Target, the pentacotripeptide-repeat region of a PRORP domain-containing protein from fabids: MPCLIRFNKKMDNMKVHPDEITYNTLMQGYCREGKVEEARKLLDEMKRRGIKPDHISYNTIISGYSKRGDMKDAFRVRDEMMTTGFDPTILTYNALIQGLCKNREGEHAEELLKEMVSKGITPDDSTYLSIIEAMEKVDDLEENVDK

Starting design, a 75-residue minibinder: SDDAEEQWERYKAVFKNASLAKKVLKAVKKNSDDEDVIKEVIARILNLMDAAVDGEISEEELKEQLEKLKAEFEQ

Co-folded model of the target and the binder:
């Protein structure tokens, strides 16, 4: 309740500085509403204010783009994540694989799964659930027969 | 390691059969509104996939067990 009150406190703007938890919470909210571009603007604002994004920041935006099937932007944010010194995590791979599966890019999803394994990131139940959730796209991996 | 290729083949087999796992889940959700039943079936699917990745069951056995599980809810 104090965090919510602080955000609604219009008269005390100069004394309240959002921190990384605040930005991550707002980004997650925008992504749940499908407003990934607004969440992206918050990531940029976070950087502009000198608040360092973390794994949660990047994975939130990557997941947002992936859920919309906007894989070009999802991978671009993944590349930004890496450029700033954060290696992809299982959450990163799960989000990208899920998005690729939804987009009927099953071969690319398989390649990414192989990459995560080769890097020592072991697929687990969360990985399998992400794939299952996206499944109609994964049918294209081995037995995509359009008849 | 010497087993790296075998390990990848087991992950690949699980990935190839994820669409059948979704069909099982769809069948359960179509025939039950009970969240506890749905969670139990998800756990059974995940246990089968883990067993296949660990080499405890073959891909063929994975497919058979998923089909049996699907059939439990289609009748």
């Amino acid at each position: 309740m104090p965090c919510l009150i602080r955000f609604n406190k219009k008269m005390d703007n100069m004394k309240v500085h959002p921190d990384e938890i605040t930005y991550n919470t707002l980004m997650q909210g925008y992504c749940r509403e499908g407003k990934v571009e607004e969440a992206r603007k918050l990531l940029d604002e976070m950087k502009r204010r000198g608040i360092k994004p973390d794994h949660i920041s990047y994975n939130t935006i990557i997941s947002g783009y992936s859920k919309r099937g906007d894989m070009k932007d999802a991978f671009r944010v993944r590349d930004e994540m890496m450029t700033t010194g954060f290696d992809p995590t299982i959450l990163t791979y799960n989000a990208l694989i899920q998005g690729l599966c939804k987009n009927r890019e099953g071969e690319h999803a398989e390649e990414l799964l192989k990459e995560m394994v080769s890097k020592g990131i072991t697929p687990d139940d969360s990985t399998y659930l992400s794939i299952i959730e996206a499944m109609e796209k994964v049918d294209d991996l081995e037995e995509n027969v359009d008849k | 390691s010497d087993d790296a290729e075998e390990q990848w083949e087991r992950y690949k087999a699980v990935f190839k059969n994820a669409s059948l796992a979704k069909k099982v889940l769809k069948a359960v959700k179509k025939n039950s509104d009970d969240e506890d039943v749905i969670k139990e079936v998800i756990a059974r699917i995940l246990n089968l996939m883990d067993a296949a990745v660990d080499g405890e069951i073959s891909e063929e056995e994975l497919k058979e067990q998923l089909e049996k599980l699907k059939a439990e809810f289609e009748q």

The site was a mostly helical face of the target, with hydrophobic residues such as Leu113, Val117, Tyr128, Ile131, Ile132 and Met135 bordered by charged ones such as Glu110, Lys114 and Asp125. The binder met it with its first two helices. Below, residues numbered up to 75 are the binder's and higher numbers are the target's. All structures were predicted, and the verdicts on binding were computed from them, not measured. Each mutant was made from and compared with the working design, the best one up to that point.

The mutant with Tyr11Phe, Phe15Tyr and Ala18Asn was predicted to bind far less avidly than the starting design. It had no reliable placement on the target. Phe15 had sat among target Cys101, Ala109, Glu110, Leu113 and Ile131, and Ala18 against Met135, so polar groups in these largely nonpolar surroundings may have been costly.

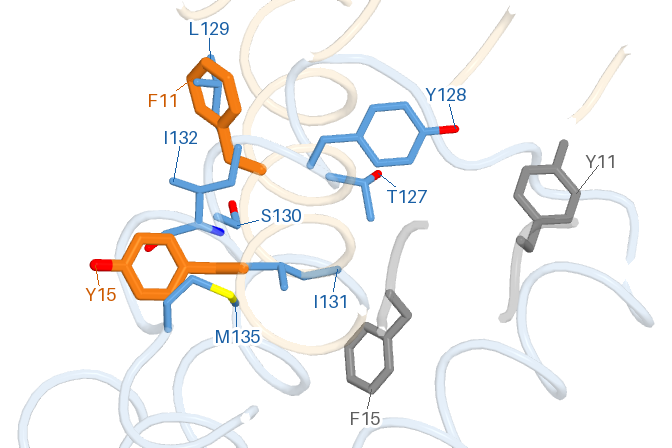
Phe15Tyr and Tyr11Phe laid onto the earlier pose near target Tyr128, Ile131 and Met135, with old side chains gray, new ones orange and target residues blue. Each close-up shows one of several predicted models, with close polar atoms joined by dashes; only those that persist from model to model count as bonds in the text.

With Lys12Arg, Ala18Val and Asp50Asn, predicted binding went down. Arg12 kept the salt bridge to target Glu110, and Val18 reached Ile131 and Ile132 as well as Met135. Asn50 replaced a like-charge approach to Asp125 with a hydrogen bond. These contacts looked favorable and did not explain the loss.

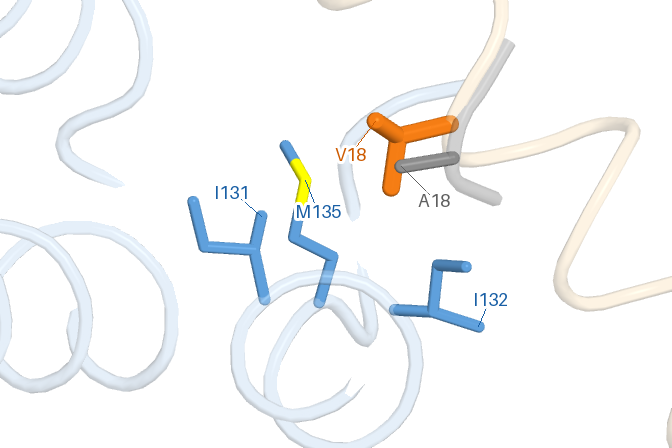
Ala18Val with target Ile131, Ile132 and Met135.

Given Tyr11Arg, Val14Ala and Ala18Glu, modelled binding dropped steeply. No dependable complex emerged. Tyr11 had rested on target Val117 and Pro123, and Val14 on Tyr128. Adding charges at nonpolar contacts while trimming Val14 could have undermined this stretch of the first helix.

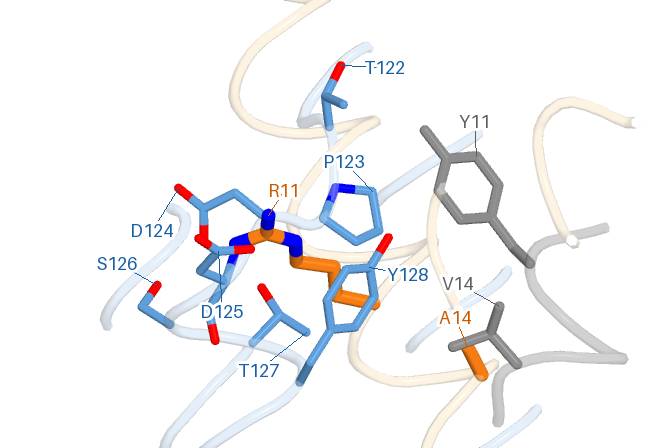
Tyr11Arg and Val14Ala laid onto the earlier pose near target Pro123, Asp125 and Tyr128.

Together, Phe15Trp, Ser19Gln and Leu46Ala greatly reduced predicted affinity. The binder's position became uncertain. Tryptophan may have been too large for the Phe15 pocket, and alanine too short to replace Leu46 against target Asp125 and Leu129. Ser19's contact with Met135 was also at stake.

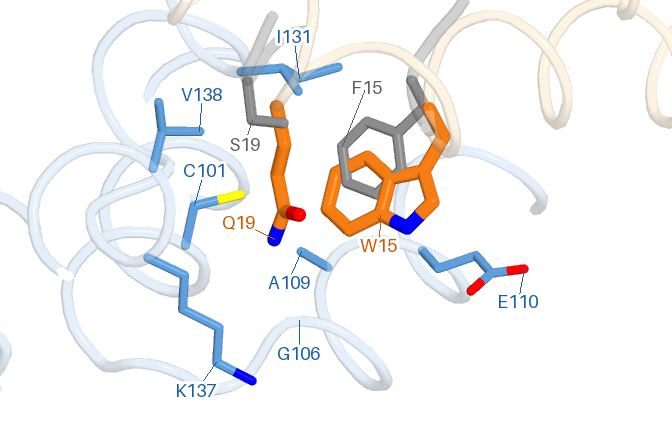
Phe15Trp and Ser19Gln near target Cys101, Ala109, Glu110 and Ile131.

The mutant with Lys12Glu, Lys16Ile and Val53Phe was computed to bind much less favorably than the working design. It found no convincing pose. Lys16 had made no lasting target contact and Val53 had only grazed Tyr128. The likeliest culprit was Glu12, which put a negative charge where lysine had paired with target Glu110.

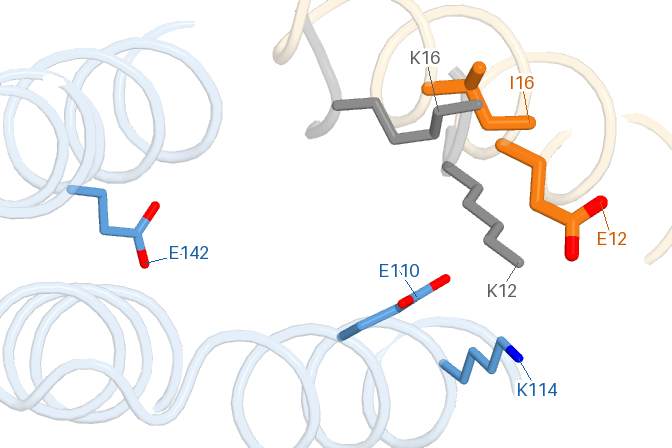
Lys12Glu and Lys16Ile with target Glu110, Lys114 and Glu142.

The mutant with Lys12Glu, Val14Thr and Leu46Ile was expected to bind far more weakly. Again the complex could not be placed with confidence. The shared charge reversal strengthened the suspicion of repulsion from target Glu110, although a new hydroxyl beside Tyr128 or the altered branching at position 46 could have contributed.

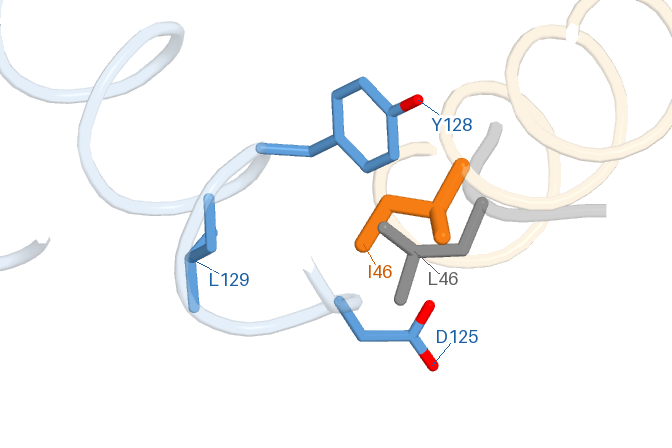
Leu46Ile with target Asp125, Tyr128 and Leu129.

With Ala4Glu, Glu35Lys and Met49Phe, computed binding went up. Positions 4 and 35 had no persistent target contact before or after. Phe49 lay against target Tyr128 and Ile132, as methionine had, and a rigid ring plausibly suited that aromatic and aliphatic surface better, though it was not tested alone. All three changes entered the working design.

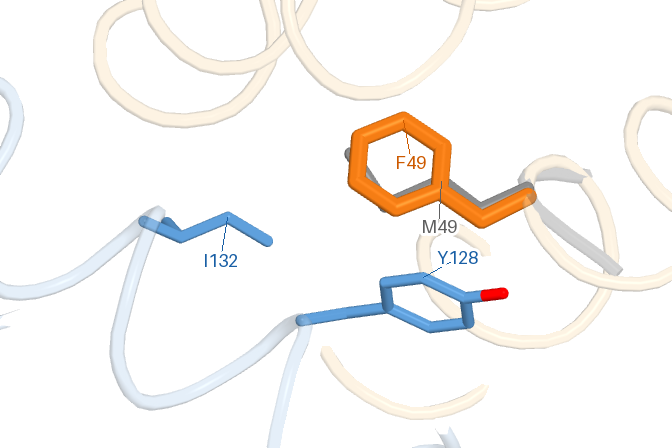
Met49Phe with target Tyr128 and Ile132.

Given Lys16Arg, predicted binding stayed about level. Neither side chain held on to the target. Elsewhere, Tyr11, Ala18 and Val53 picked up nonpolar contacts, while Lys12 lost its salt bridge and Leu46 slipped off target Tyr128 and Leu129. These shifts may have offset one another, and Lys16 was kept.

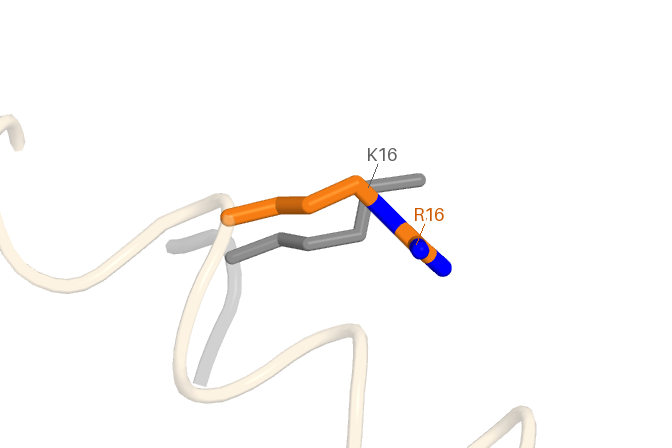
Lys16Arg, with no target residue close enough to be drawn.

The combination of Ala18Ile, Ile42Thr and Glu60Ala reduced modelled affinity. Ile18 added target Ile131 and Ile132 to its contact with Met135, and Lys22 reached Asp139. However, Phe15 lost Cys101, and both Ala21 and Phe49 lost Ile132. Position 42 still only brushed Leu129, and position 60 stayed out of contact. As with valine earlier, extra bulk at 18 accompanied a loss, here perhaps by wedging its neighbors away.

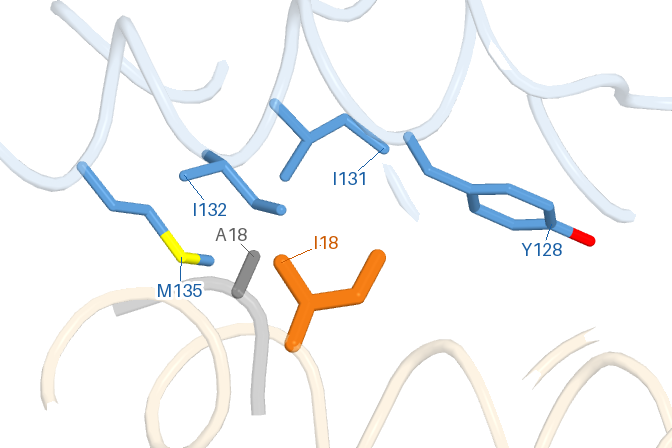
Ala18Ile with target Tyr128, Ile131, Ile132 and Met135.

The Lys12Arg mutant was predicted to bind more favorably than the working design. Arginine made the same contact and salt bridge with target Glu110 as lysine, but its broad guanidinium group may have engaged the carboxylate better. This suggested that the earlier loss with Arg12 had come from Ala18Val or Asp50Asn. Arg12 was carried forward.

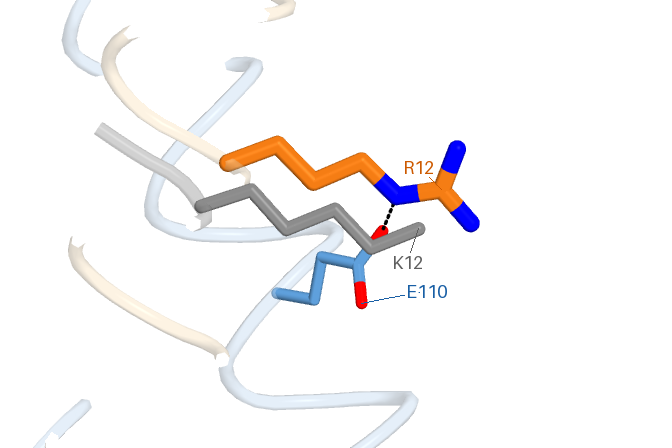
Lys12Arg with target Glu110.

The Tyr11Trp mutant was predicted to bind much less avidly than the working design. Tryptophan kept target Val117 and Pro123 and added Thr122 and Tyr128. Touching more of the target did not help, possibly because the larger ring fitted this space awkwardly.

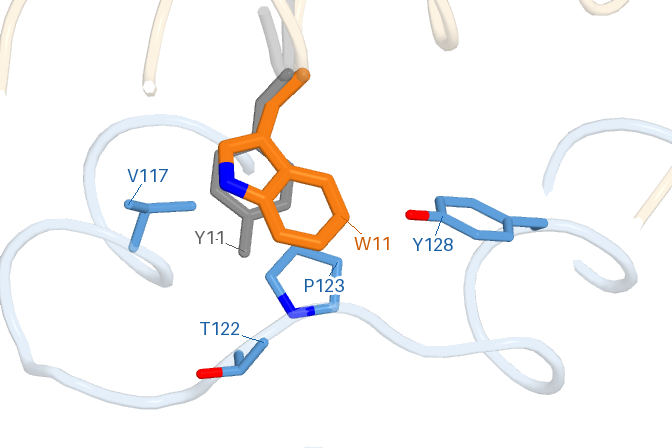
Tyr11Trp with target Val117, Thr122, Pro123 and Tyr128.

With Tyr11Gln, Leu25Met and Lys29Gly, expected binding went down. Gln11 stayed against target Val117 and Pro123 and formed hydrogen bonds to Tyr128, which Leu46 no longer touched. Position 25 remained at the fringe of Ile132, and position 29 out of contact. The new bonds may not have repaid the burial of a polar amide, and glycine could have weakened the helix.

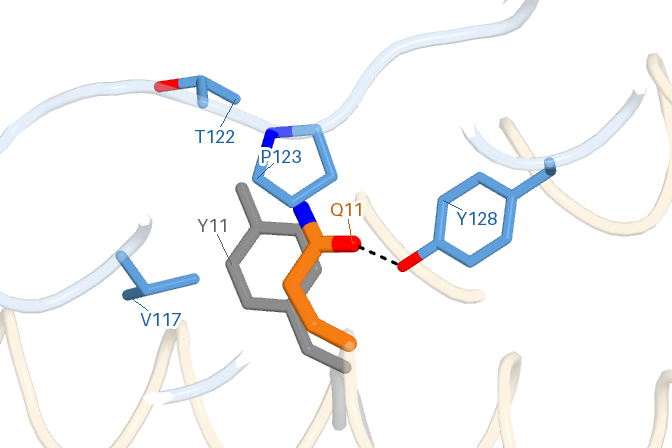
Tyr11Gln with target Val117, Thr122, Pro123 and Tyr128.

Given Asp2Glu, Arg12Lys and Lys22Leu, computed binding dropped sharply. Position 2 remained off the target, and Lys12 still paired with Glu110. Leu22 kept target Ile132 and Met135 but also lay against Glu136 and Asp139, while Lys26 gained a salt bridge to Asp140. Giving up arginine probably cost something, and leucine seemed a poorer neighbor than lysine for those acids.

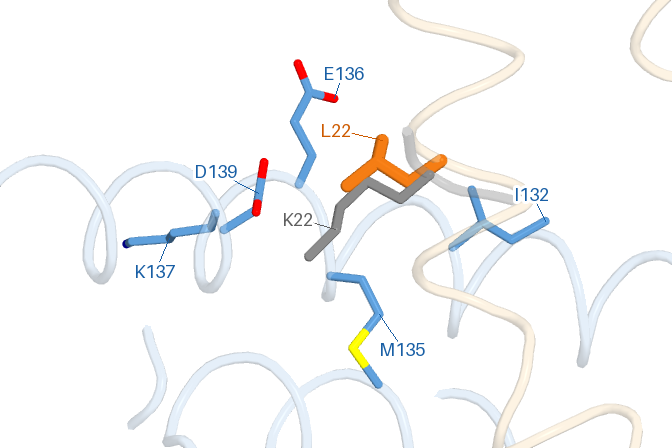
Lys22Leu with target Ile132, Met135, Glu136 and Asp139.

Phe15Met, Ser19Glu and Phe49Tyr together cut predicted affinity severely. No trustworthy pose remained. Ser19 had by then no steady target contact, whereas both phenylalanines had occupied hydrophobic sites. Removing the ring beside target Leu113 and Ile131, or adding a hydroxyl beside Tyr128 and Ile132, could have been responsible.

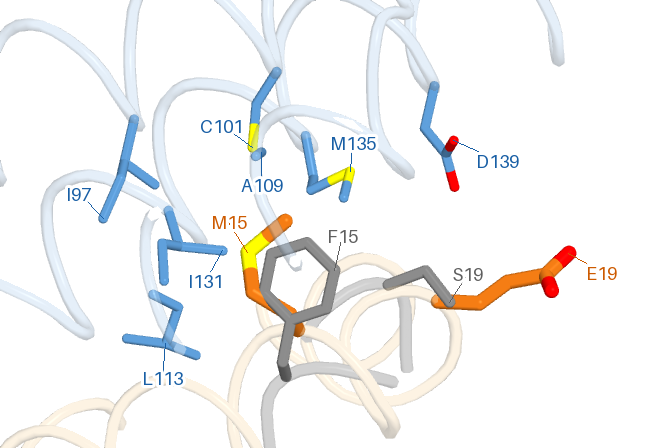
Phe15Met and Ser19Glu laid onto the earlier pose near target Cys101, Leu113, Ile131 and Met135.

The mutant with Arg12Tyr, Lys22Val and Lys29Thr was computed to bind far less favorably. Its placement was unresolved. The changes removed the charge paired with target Glu110 and shortened the side chain lying along Ile132 and Met135, either of which might have mattered more than the change at the noncontacting position 29.

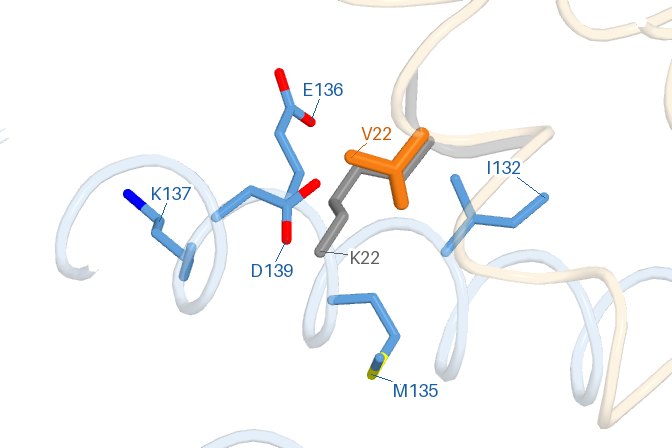
Lys22Val with target Ile132, Met135, Glu136 and Asp139.

The mutant with Val14Trp, Ala18Trp and Lys22Ile was expected to bind far less avidly than the working design. It did not settle into a credible complex. Val14 and Ala18 had sat against target Tyr128 and Met135, where tryptophans probably lacked room, and position 22 again lost its positive charge.

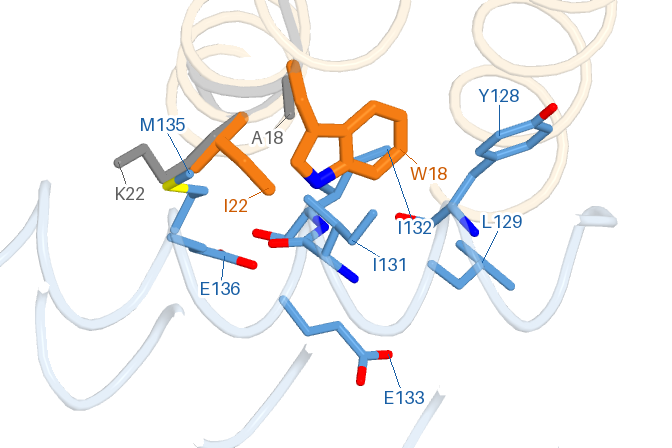
Lys22Ile and Ala18Trp laid onto the earlier pose near target Tyr128, Ile132, Met135 and Glu136.

With Tyr11Val, Leu46Ile and Val53Trp, predicted binding went up. Trp53, on the second helix, took over target Val117 and Pro123 from Tyr11, while Val11 lay against Glu110, Leu113 and Lys114. Ile46 kept Asp125 and Leu129 but left Tyr128. Glu4 gained a salt bridge and Gln7 a hydrogen bond to target Lys114, although Arg12 lost Glu110 and Trp8 lost Leu113. Shrinking position 11 seemed to make room for the ring at 53, but no change was isolated. All three joined the working design.

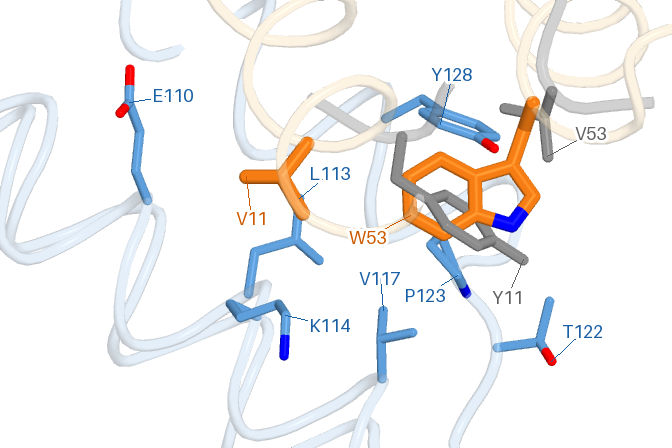
Tyr11Val and Val53Trp with target Leu113, Lys114, Val117 and Pro123.

Given Ile46Tyr, modelled binding dropped steeply. Tyrosine retained target Asp125 and Leu129 and added Tyr128. However, binder Asp50 came close to the like-charged Asp125, and Gln7 lost its hydrogen bond to Lys114. The bulky ring may have shifted the binder as a whole.

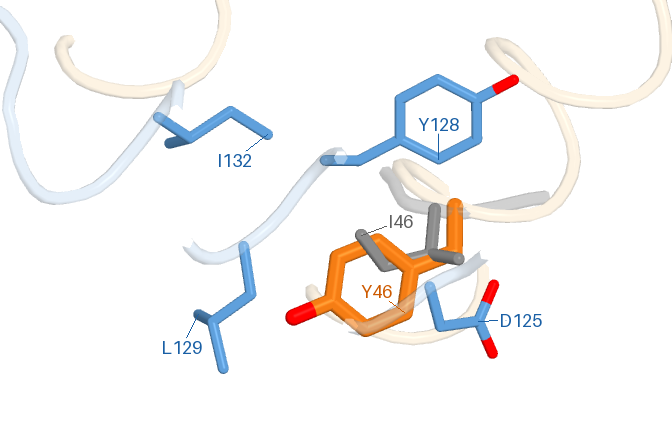
Ile46Tyr with target Asp125, Tyr128, Leu129 and Ile132.

The combination of Val11Tyr, Ile42Leu and Ile46Leu greatly reduced predicted affinity. Tyr11 touched target Leu113, Lys114 and Val117, and Leu42 took up the Leu129 contact that position 46 lost. Arg12 regained its salt bridge, Phe15 reached Ile97 and Trp53 reached Leu113, but Glu4 and Gln7 both let go of Lys114. This was consistent with rings at 11 and 53 competing for the same part of the target.

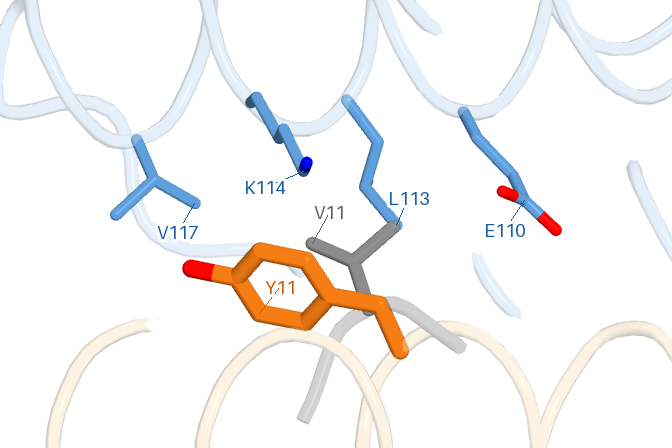
Val11Tyr with target Glu110, Leu113, Lys114 and Val117.

The best design overall carried Ala4Glu, Tyr11Val, Lys12Arg, Glu35Lys, Leu46Ile, Met49Phe and Val53Trp. It was predicted to bind far better than the starting design, with a confidently modelled interface.

Final design: SDDEEEQWERVRAVFKNASLAKKVLKAVKKNSDDKDVIKEVIARIINLFDAAWDGEISEEELKEQLEKLKAEFEQ

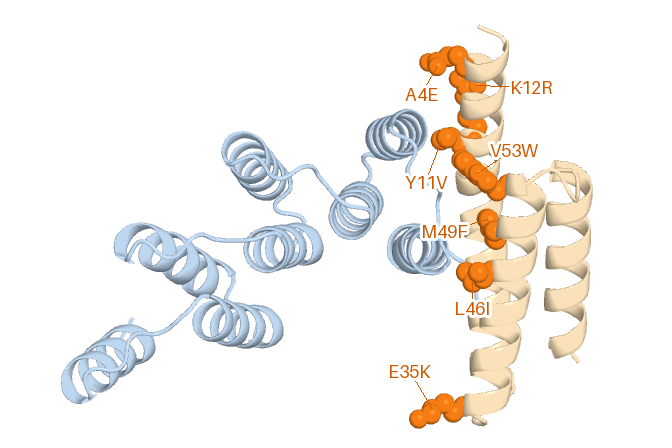
The whole final complex, with the target pale blue, the binder pale orange and side chains that differ from the start as orange spheres.

Against this target, the predictions favored a closely fitted hydrophobic center. Binder Phe15 filled the pocket around target Cys101, Ala109, Leu113 and Ile131. Val14 and Phe49 covered Tyr128, with Phe49, Ala18 and Ala21 against Ile132, and a medium aliphatic residue at 46 met Asp125 and Leu129. Target Val117 and Pro123 were best covered by Trp53, paired with a small Val11.

At the edges, the predictions favored complementary polar groups: Glu4 and Gln7 for target Lys114, beside the ring of Trp8, and Lys22 lying along Ile132 and Met135 to pair with Glu136. Arginine was preferred at 12 while that position faced Glu110, though the final pose lacked this bridge. The predictions disfavored tryptophan at 11 and tyrosine at 46, each tested alone. On the weaker evidence of combined changes, they also argued against replacing Phe15, enlarging Ala18, placing an acid at 12, removing the charge at 22, or putting large rings at both 11 and 53.